# Side-chain swaps in a nanobody against gamma-glutamylcyclotransferase

The target is gamma-glutamylcyclotransferase from Pseudomonadota.

Target sequence: MIPDTIFVYGTLRRDANSDMHQLLAKYAEFVDDATYQGKLYKVDYYPGAVPSDNPNDVVVQGEVYLLHQAEVALPLLDQYEEFGPEFPDPNEFIRKKQSVLLKNGRTVTAWVYIYNHPTEGLELIESANFIQQPL

Starting nanobody (numbered sequentially, like the target): QVQLVESGGGLVQAGGSLRLSCAASGFTSDVLYVHWYRQAPGKEREWVAAIDARSGDAHYADSVKGRFTISRDNAKNTVYLQMNSLKPEDTAVYYCNVIEFLGARVFKEYWGQGTQVTVSS

Co-folded model of the target and the binder:
Amino acid sequence: MIPDTIFVYGTLRRDANSDMHQLLAKYAEFVDDATYQGKLYKVDYYPGAVPSDNPNDVVVQGEVYLLHQAEVALPLLDQYEEFGPEFPDPNEFIRKKQSVLLKNGRTVTAWVYIYNHPTEGLELIESANFIQQPL
Amino acid sequence: QVQLVESGGGLVQAGGSLRLSCAASGFTSDVLYVHWYRQAPGKEREWVAAIDARSGDAHYADSVKGRFTISRDNAKNTVYLQMNSLKPEDTAVYYCNVIEFLGARVFKEYWGQGTQVTVSS
């Protein structure tokens, strides 16, 4: 049985916002830093990641957490991201299982909130690292 | 004015039972889960149990499974934690907790003042 893990790359990261991270931290234990093969866009004060097959893209920087109570944690995080049938369609983010590469060299499958609106016109975050953005 | 009020704590001998209550009021949005946490002296606050406010589905930490039961009375807007087979290790202040979502990435977290549970050997 594979325990539920989640990859976070935005406001839920441990250095992004202590209140938002604390929502995650109640149900989760840090596993490792990780990267995701995708592109990172500035949506607003928060970013959105989309998948990318281009090996030349700067990989999205993030963190993997083990969810201790996934059946409680995932619905709360879905509310945080407004993912689900109770929210306007198309949802801005969708939760999908994705491959991520841990800093320790292992590839794992983790839950990721994938940006689900058009990216045309959004600013690409060139560093692909939300934490390194200026004020 | 959101309020969470815990009650039902006290002194009990090992093997005994207590029933905690969490009365909730003042919310302006749907509450997804009501949680119980506990904090023993010198330790971090730890999650104990949760109940889904809509479905009534309950979830428990491994340390309390089979001994504690969380339930709710929607008419009274009250959640209960029935604690059986109590052990000295269950000694803690017990808090109820709610997260109210006000929109995407906007939430408020509420805690009660807590109720003391002391289990003597």

All structures and binding effects here are computed, not measured, and may be mistaken.

## Variant 1: R105->N

Binder R105, in CDR3, forms salt bridges with target E81 and E92, hydrogen-bonds to Y46, and lies against Y46 and Y80, pairing backbones with the latter. R105->N likely gives a far poorer binder than the incumbent, the best design so far. The variant cannot be placed reliably on the target. Asparagine presumably lacks the reach and charge to engage the glutamates.

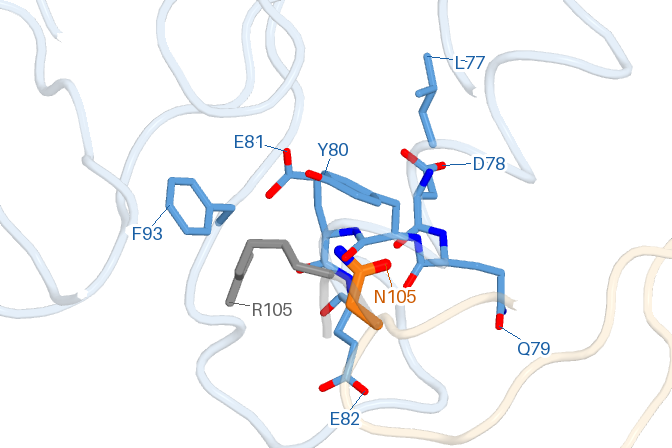
R105->N laid onto the incumbent's pose, with the old side chain gray, the new one orange, and target residues including Y80, E81 and E82 blue. In every panel, a dashed line is a polar contact in that particular model; the text follows the consensus of the predictions, so the two can differ.

## Variant 2: L32->Q, A50->S, F101->R

Binder L32 (CDR1) rests on target P75 and L76, A50 (CDR2) on V72, and F101 (CDR3) on L76, Q79 and Y80. Predicted binding drops sharply, and no dependable pose emerges. Each swap brings a polar group to a largely nonpolar helical surface, a plausible cost that cannot be assigned to any one of them.

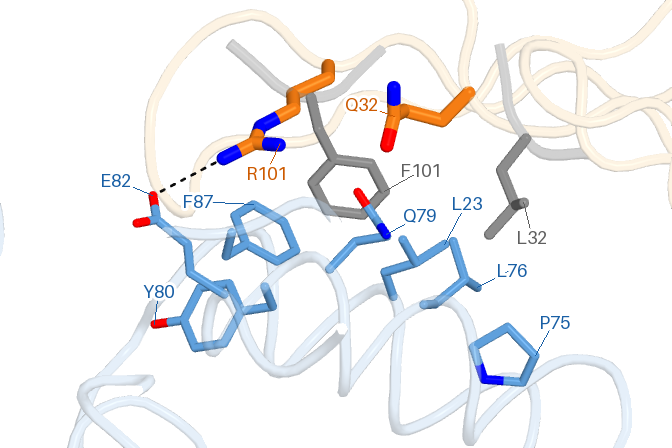
F101->R and L32->Q near target P75, L76, Q79 and Y80.

## Variant 3: L32->S, R105->L, E109->P

Binder L32 covers target P75 and L76, R105 pairs with target E81 and E92, and E109 (CDR3) forms a salt bridge with target K26. With these swaps, the binder is predicted to underperform the incumbent by a wide margin. Its placement is uncertain. Both charged partners are gone, and proline may also distort CDR3.

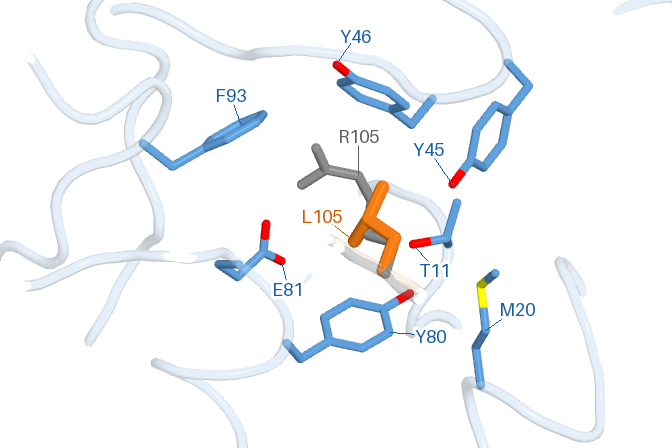
R105->L laid onto the incumbent's pose, near target Y46, Y80 and E81.

## Variant 4: V31->A

Binder V31, in CDR1, has no consistent contact with the target. The variant is likely a tighter binder and becomes the incumbent. A31 just grazes target Q79, but binder Y33 and R54 now hydrogen-bond to that glutamine, and Y33 also leans on it. Binder L32 leaves target P75 and L76, and Y33 leaves V72. The smaller side chain may let CDR1 settle toward Q79.

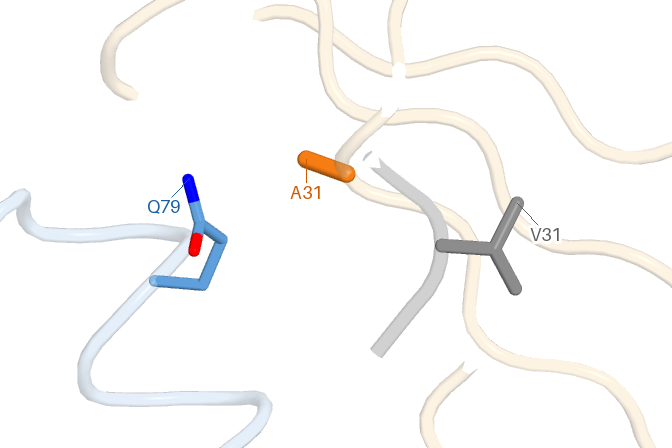
V31->A beside target Q79.

## Variant 5: Y33->N, A50->I, R105->N

Binder Y33 lies against target L76 and Q79 and hydrogen-bonds to the latter, A50 brushes target V72, and R105 bridges target E81 and E92. The variant is predicted to bind far worse, with no trustworthy pose. R105->N was already very costly alone, so the other swaps cannot be judged.

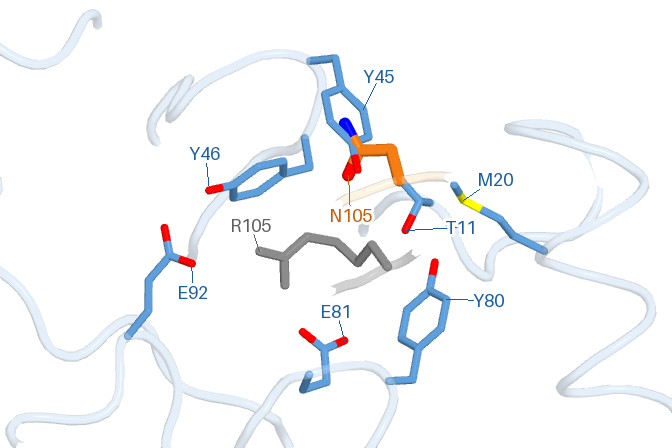
R105->N laid onto the incumbent's pose, near target Y46, Y80, E81 and E92.

## Variant 6: F101->M

Binder F101 sits against target L76, Q79 and Y80. F101->M likely makes a much poorer binder than the incumbent. Methionine keeps Q79 and Y80 but loses L76. Binder R105 and F107 lose, respectively, backbone pairing and packing with target Y80, and A104 stops leaning on target E82. Gains elsewhere, including a salt bridge from binder R54 to target E86, do not compensate. A rigid ring may seat CDR3 better than a flexible chain.

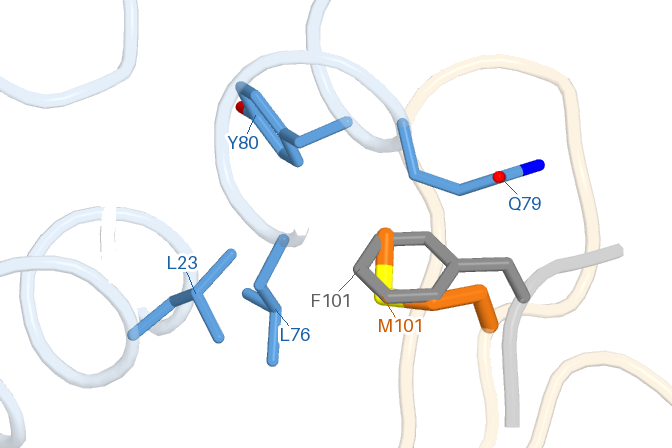
F101->M among target L23, L76, Q79 and Y80.

## Variant 7: A53->V

Binder A53, in CDR2, makes no lasting target contact. Predicted binding is essentially flat, and the incumbent stays. Valine also remains off the target, which probably explains the tolerance, although binder A50 now rests more firmly on target V72.

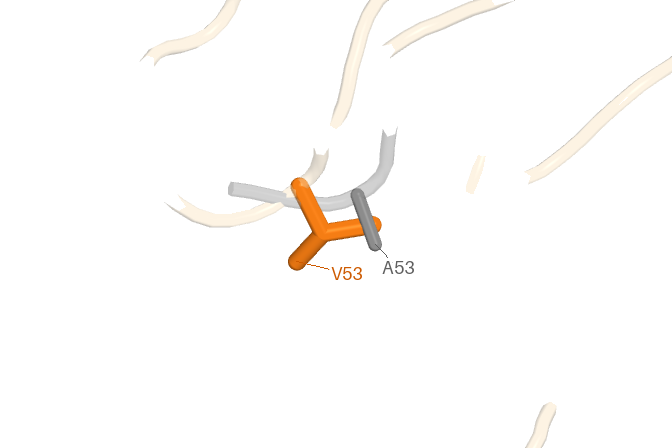
A53->V, with no target residue near enough to draw.

## Variant 8: I99->E

Binder I99, in CDR3, nestles against target L23 and L76. With I99->E in place, the binder is expected to underperform the incumbent. Glutamate gains a salt bridge to target K26 and a hydrogen bond to Y27, but gives up both leucines. The new polar bonds apparently fail to repay the lost hydrophobic contact and the cost of stripping water from a charge.

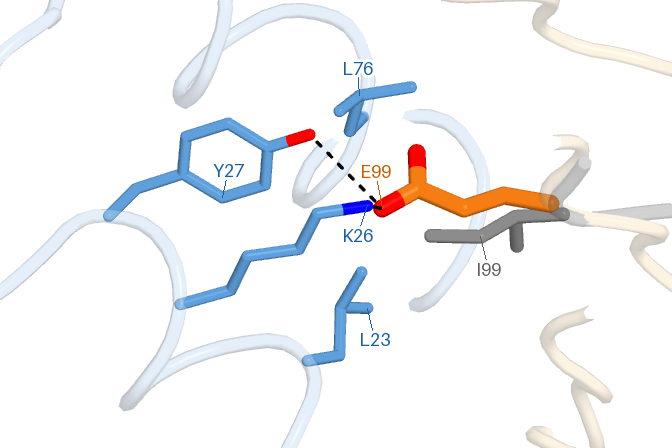
I99->E among target L23, K26, Y27 and L76.

## Variant 9: A53->V, R54->S, V106->N

Binder R54 (CDR2) hydrogen-bonds to target Q79, while A53 and V106 (CDR3) have no regular target partner. The variant is likely tighter than the incumbent and replaces it, carrying these swaps forward with V31->A. None of the new residues contacts the target consistently, and the R54 bond is lost, so the contacts do not explain the gain. A53->V was neutral alone, which points to the other swaps or to the combination.

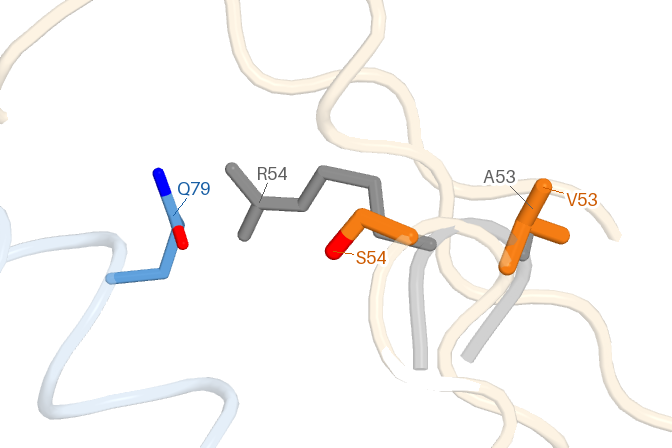
R54->S and A53->V, with target Q79.

## Variant 10: Y33->F, H59->Y, F107->S

Binder Y33 hydrogen-bonds to target Q79 and meets L76, H59 (CDR2) lies on target E71 and V72, and F107 (CDR3) covers target M20, L23 and Y80. The variant is predicted to bind worse. F33 shifts to target V72, P75 and L76, Y59 trades E71 for P75, and S107 only skims the former partners of F107. Losing the hydroxyl at 33 and the ring at 107 may both contribute.

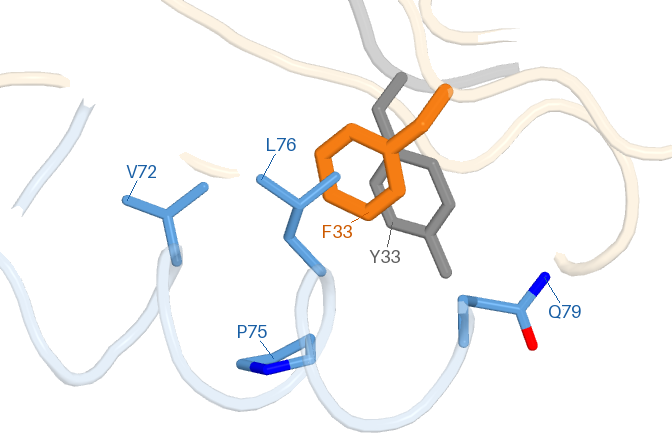
Y33->F near target V72, P75, L76 and Q79.

## Variant 11: E109->G

Binder E109 forms a salt bridge with target K26. E109->G likely yields a far poorer binder than the incumbent. Glycine has no target partner, binder R105 loses its backbone pairing with target Y80, and A104 no longer leans on target E82, though new contacts appear elsewhere. Beyond removing the charge, glycine may loosen CDR3.

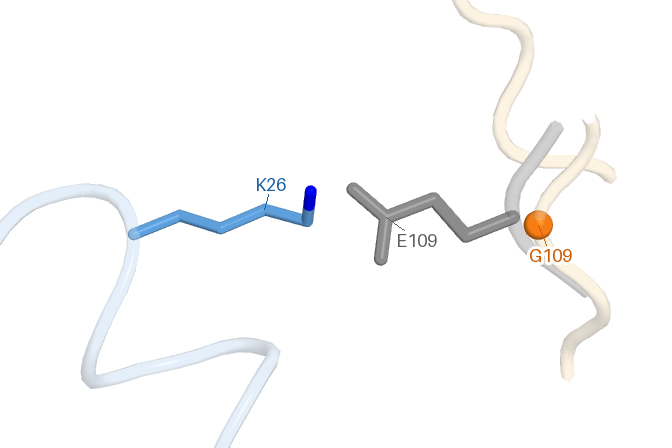
E109->G beside target K26.

## Variant 12: N97->S, F101->A, G103->I

In the binder's CDR3, N97 and G103 lightly touch target K26 and E82, respectively, while F101 fills the space by target L23, L76, Q79 and Y80. Computed binding falls steeply, and the pose is unresolved. Removing the ring is a plausible cause, though isoleucine could also strain the loop where glycine stood.

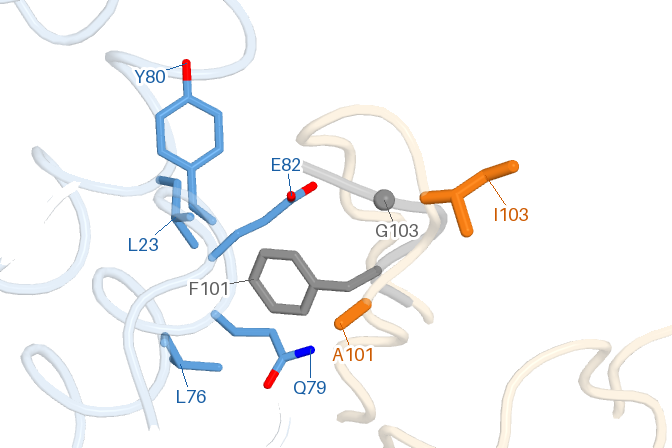
F101->A and G103->I near target L23, L76, Q79, Y80 and E82.

## Variant 13: D30->S, A31->N, Y33->F

In the binder's CDR1, D30 stays clear of the target, A31 grazes target Q79, and Y33 hydrogen-bonds to it while touching L76. With these swaps, the binder is predicted to fall far short of the incumbent. S30 remains uninvolved, N31 takes over hydrogen bonding to Q79, and F33 lies on target P75 and L76. Binder I99 loses target K26 and F101 loses target L23, suggesting that the disturbance reaches CDR3.

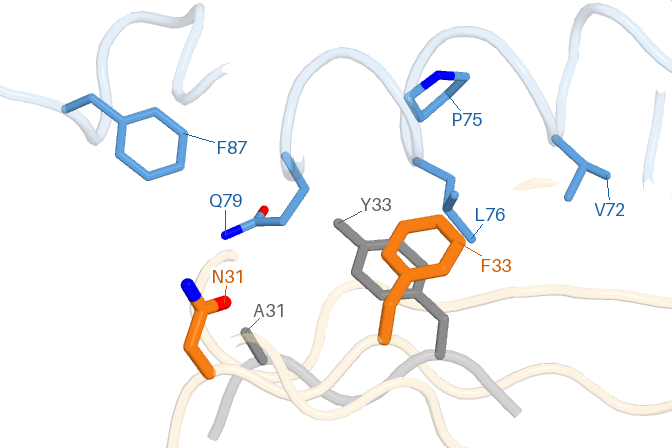
Y33->F and A31->N near target V72, P75, L76 and Q79.

## Variant 14: A31->N, Y33->F, A58->T

Binder A31 and Y33 flank target Q79 as before, and A58 (CDR2) has no stable target contact. The variant is likely a looser binder than the incumbent. N31 again bonds to Q79, F33 meets target P75, L76 and Q79, and T58 stays off the target. The asparagine seems not to replace the tyrosine hydroxyl, though neither swap is isolated. The milder loss than in variant 13 may reflect keeping D30 or adding T58.

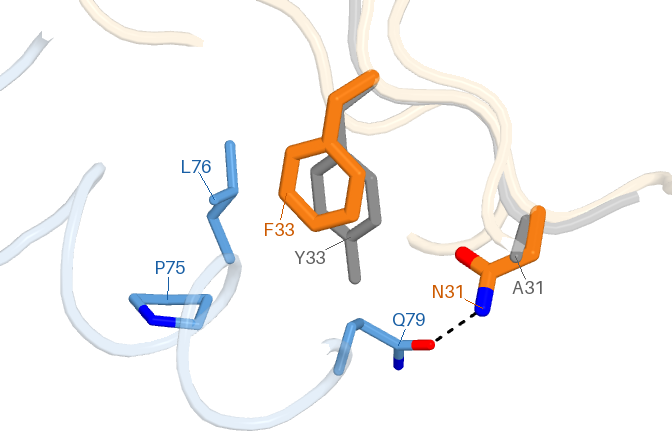
Y33->F and A31->N near target P75, L76 and Q79.

## Variant 15: F101->I

Binder F101 contacts target L23, L76, Q79 and Y80. The F101->I variant is predicted to bind worse. Isoleucine retains all but L23, while binder Y33 loses target Q79 and framework W47 loses target V72. New contacts with target K26 and D19 do not make up the difference. A branched aliphatic chain probably cannot fill the space as the flat ring does.

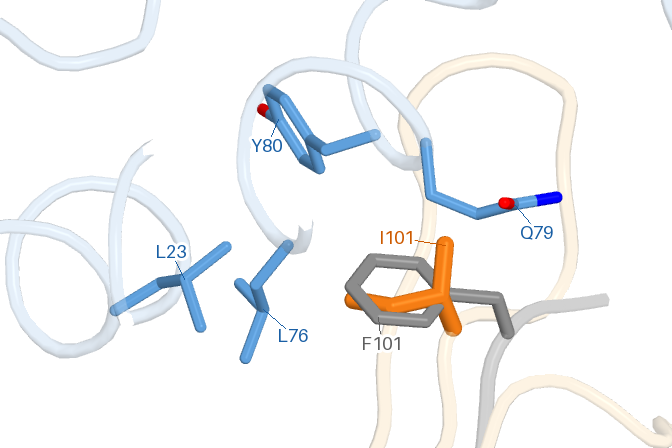
F101->I among target L23, L76, Q79 and Y80.

## Variant 16: F101->L

Binder F101 again starts against target L23, L76, Q79 and Y80. F101->L likely produces a much poorer binder than the incumbent. Leucine also misses L23, binder Y33 again loses target Q79, and A104 no longer rests on target E82. The contacts do not clearly explain why leucine fares worse than isoleucine, but with methionine these results suggest that hydrophobicity alone is insufficient here.

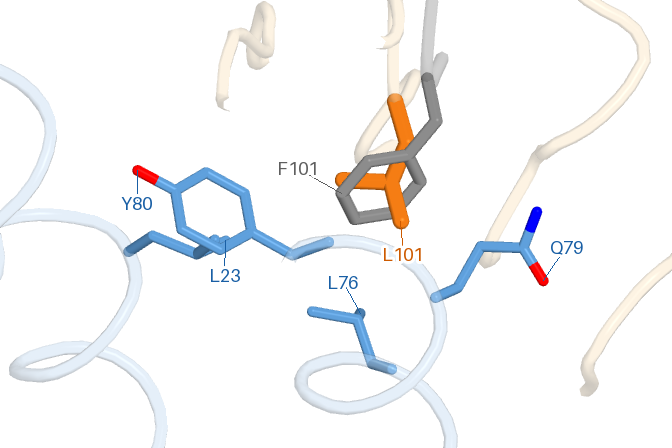
F101->L among target L23, L76, Q79 and Y80.

## Final design

The best design is variant 9, which carries V31->A, A53->V, R54->S and V106->N. It is predicted to bind far better than the start, with a confidently modelled interface.

Final sequence: QVQLVESGGGLVQAGGSLRLSCAASGFTSDALYVHWYRQAPGKEREWVAAIDVSSGDAHYADSVKGRFTISRDNAKNTVYLQMNSLKPEDTAVYYCNVIEFLGARNFKEYWGQGTQVTVSS

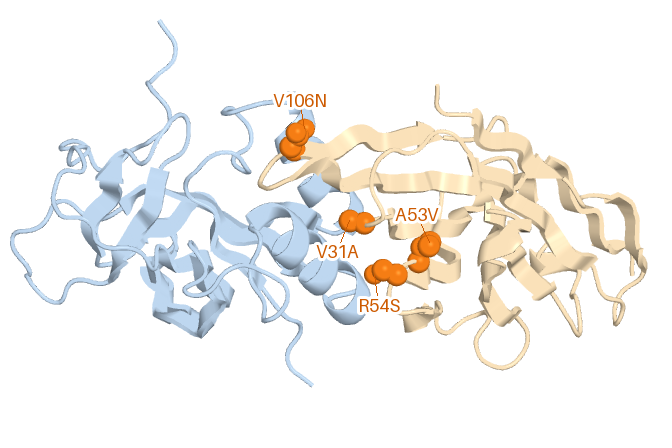
The final complex, with the target pale blue, the binder pale orange and side chains that differ from the start as orange spheres.

## What the target wants from a binder

The predictions favor a CDR3 that covers the target's nonpolar helical surface and pairs with the charges around it. Binder F101 against target L23, L76, Q79 and Y80 is preferred over every aliphatic replacement tried, and nonpolar I99 over glutamate. Binder R105 supplies a long cation for target E81 and E92, and E109 an anion for target K26. Binder F107 on target M20, L23 and Y80 also looks worth keeping, though it was never changed alone.

In CDR1, the predictions favor a small residue at 31 and, less certainly, tyrosine at 33 to hydrogen-bond with target Q79. Binder H35 and Y37 bond to target Y27 and K26, while W47, A50 and H59 surround target V72, but none of these was tested singly.

The swaps to avoid are those that remove the CDR3 salt bridges, give up the ring at 101, or trade hydrophobic contact for charge. The predicted gains come from positions at the edge of the interface or outside it, with the core side chains left intact.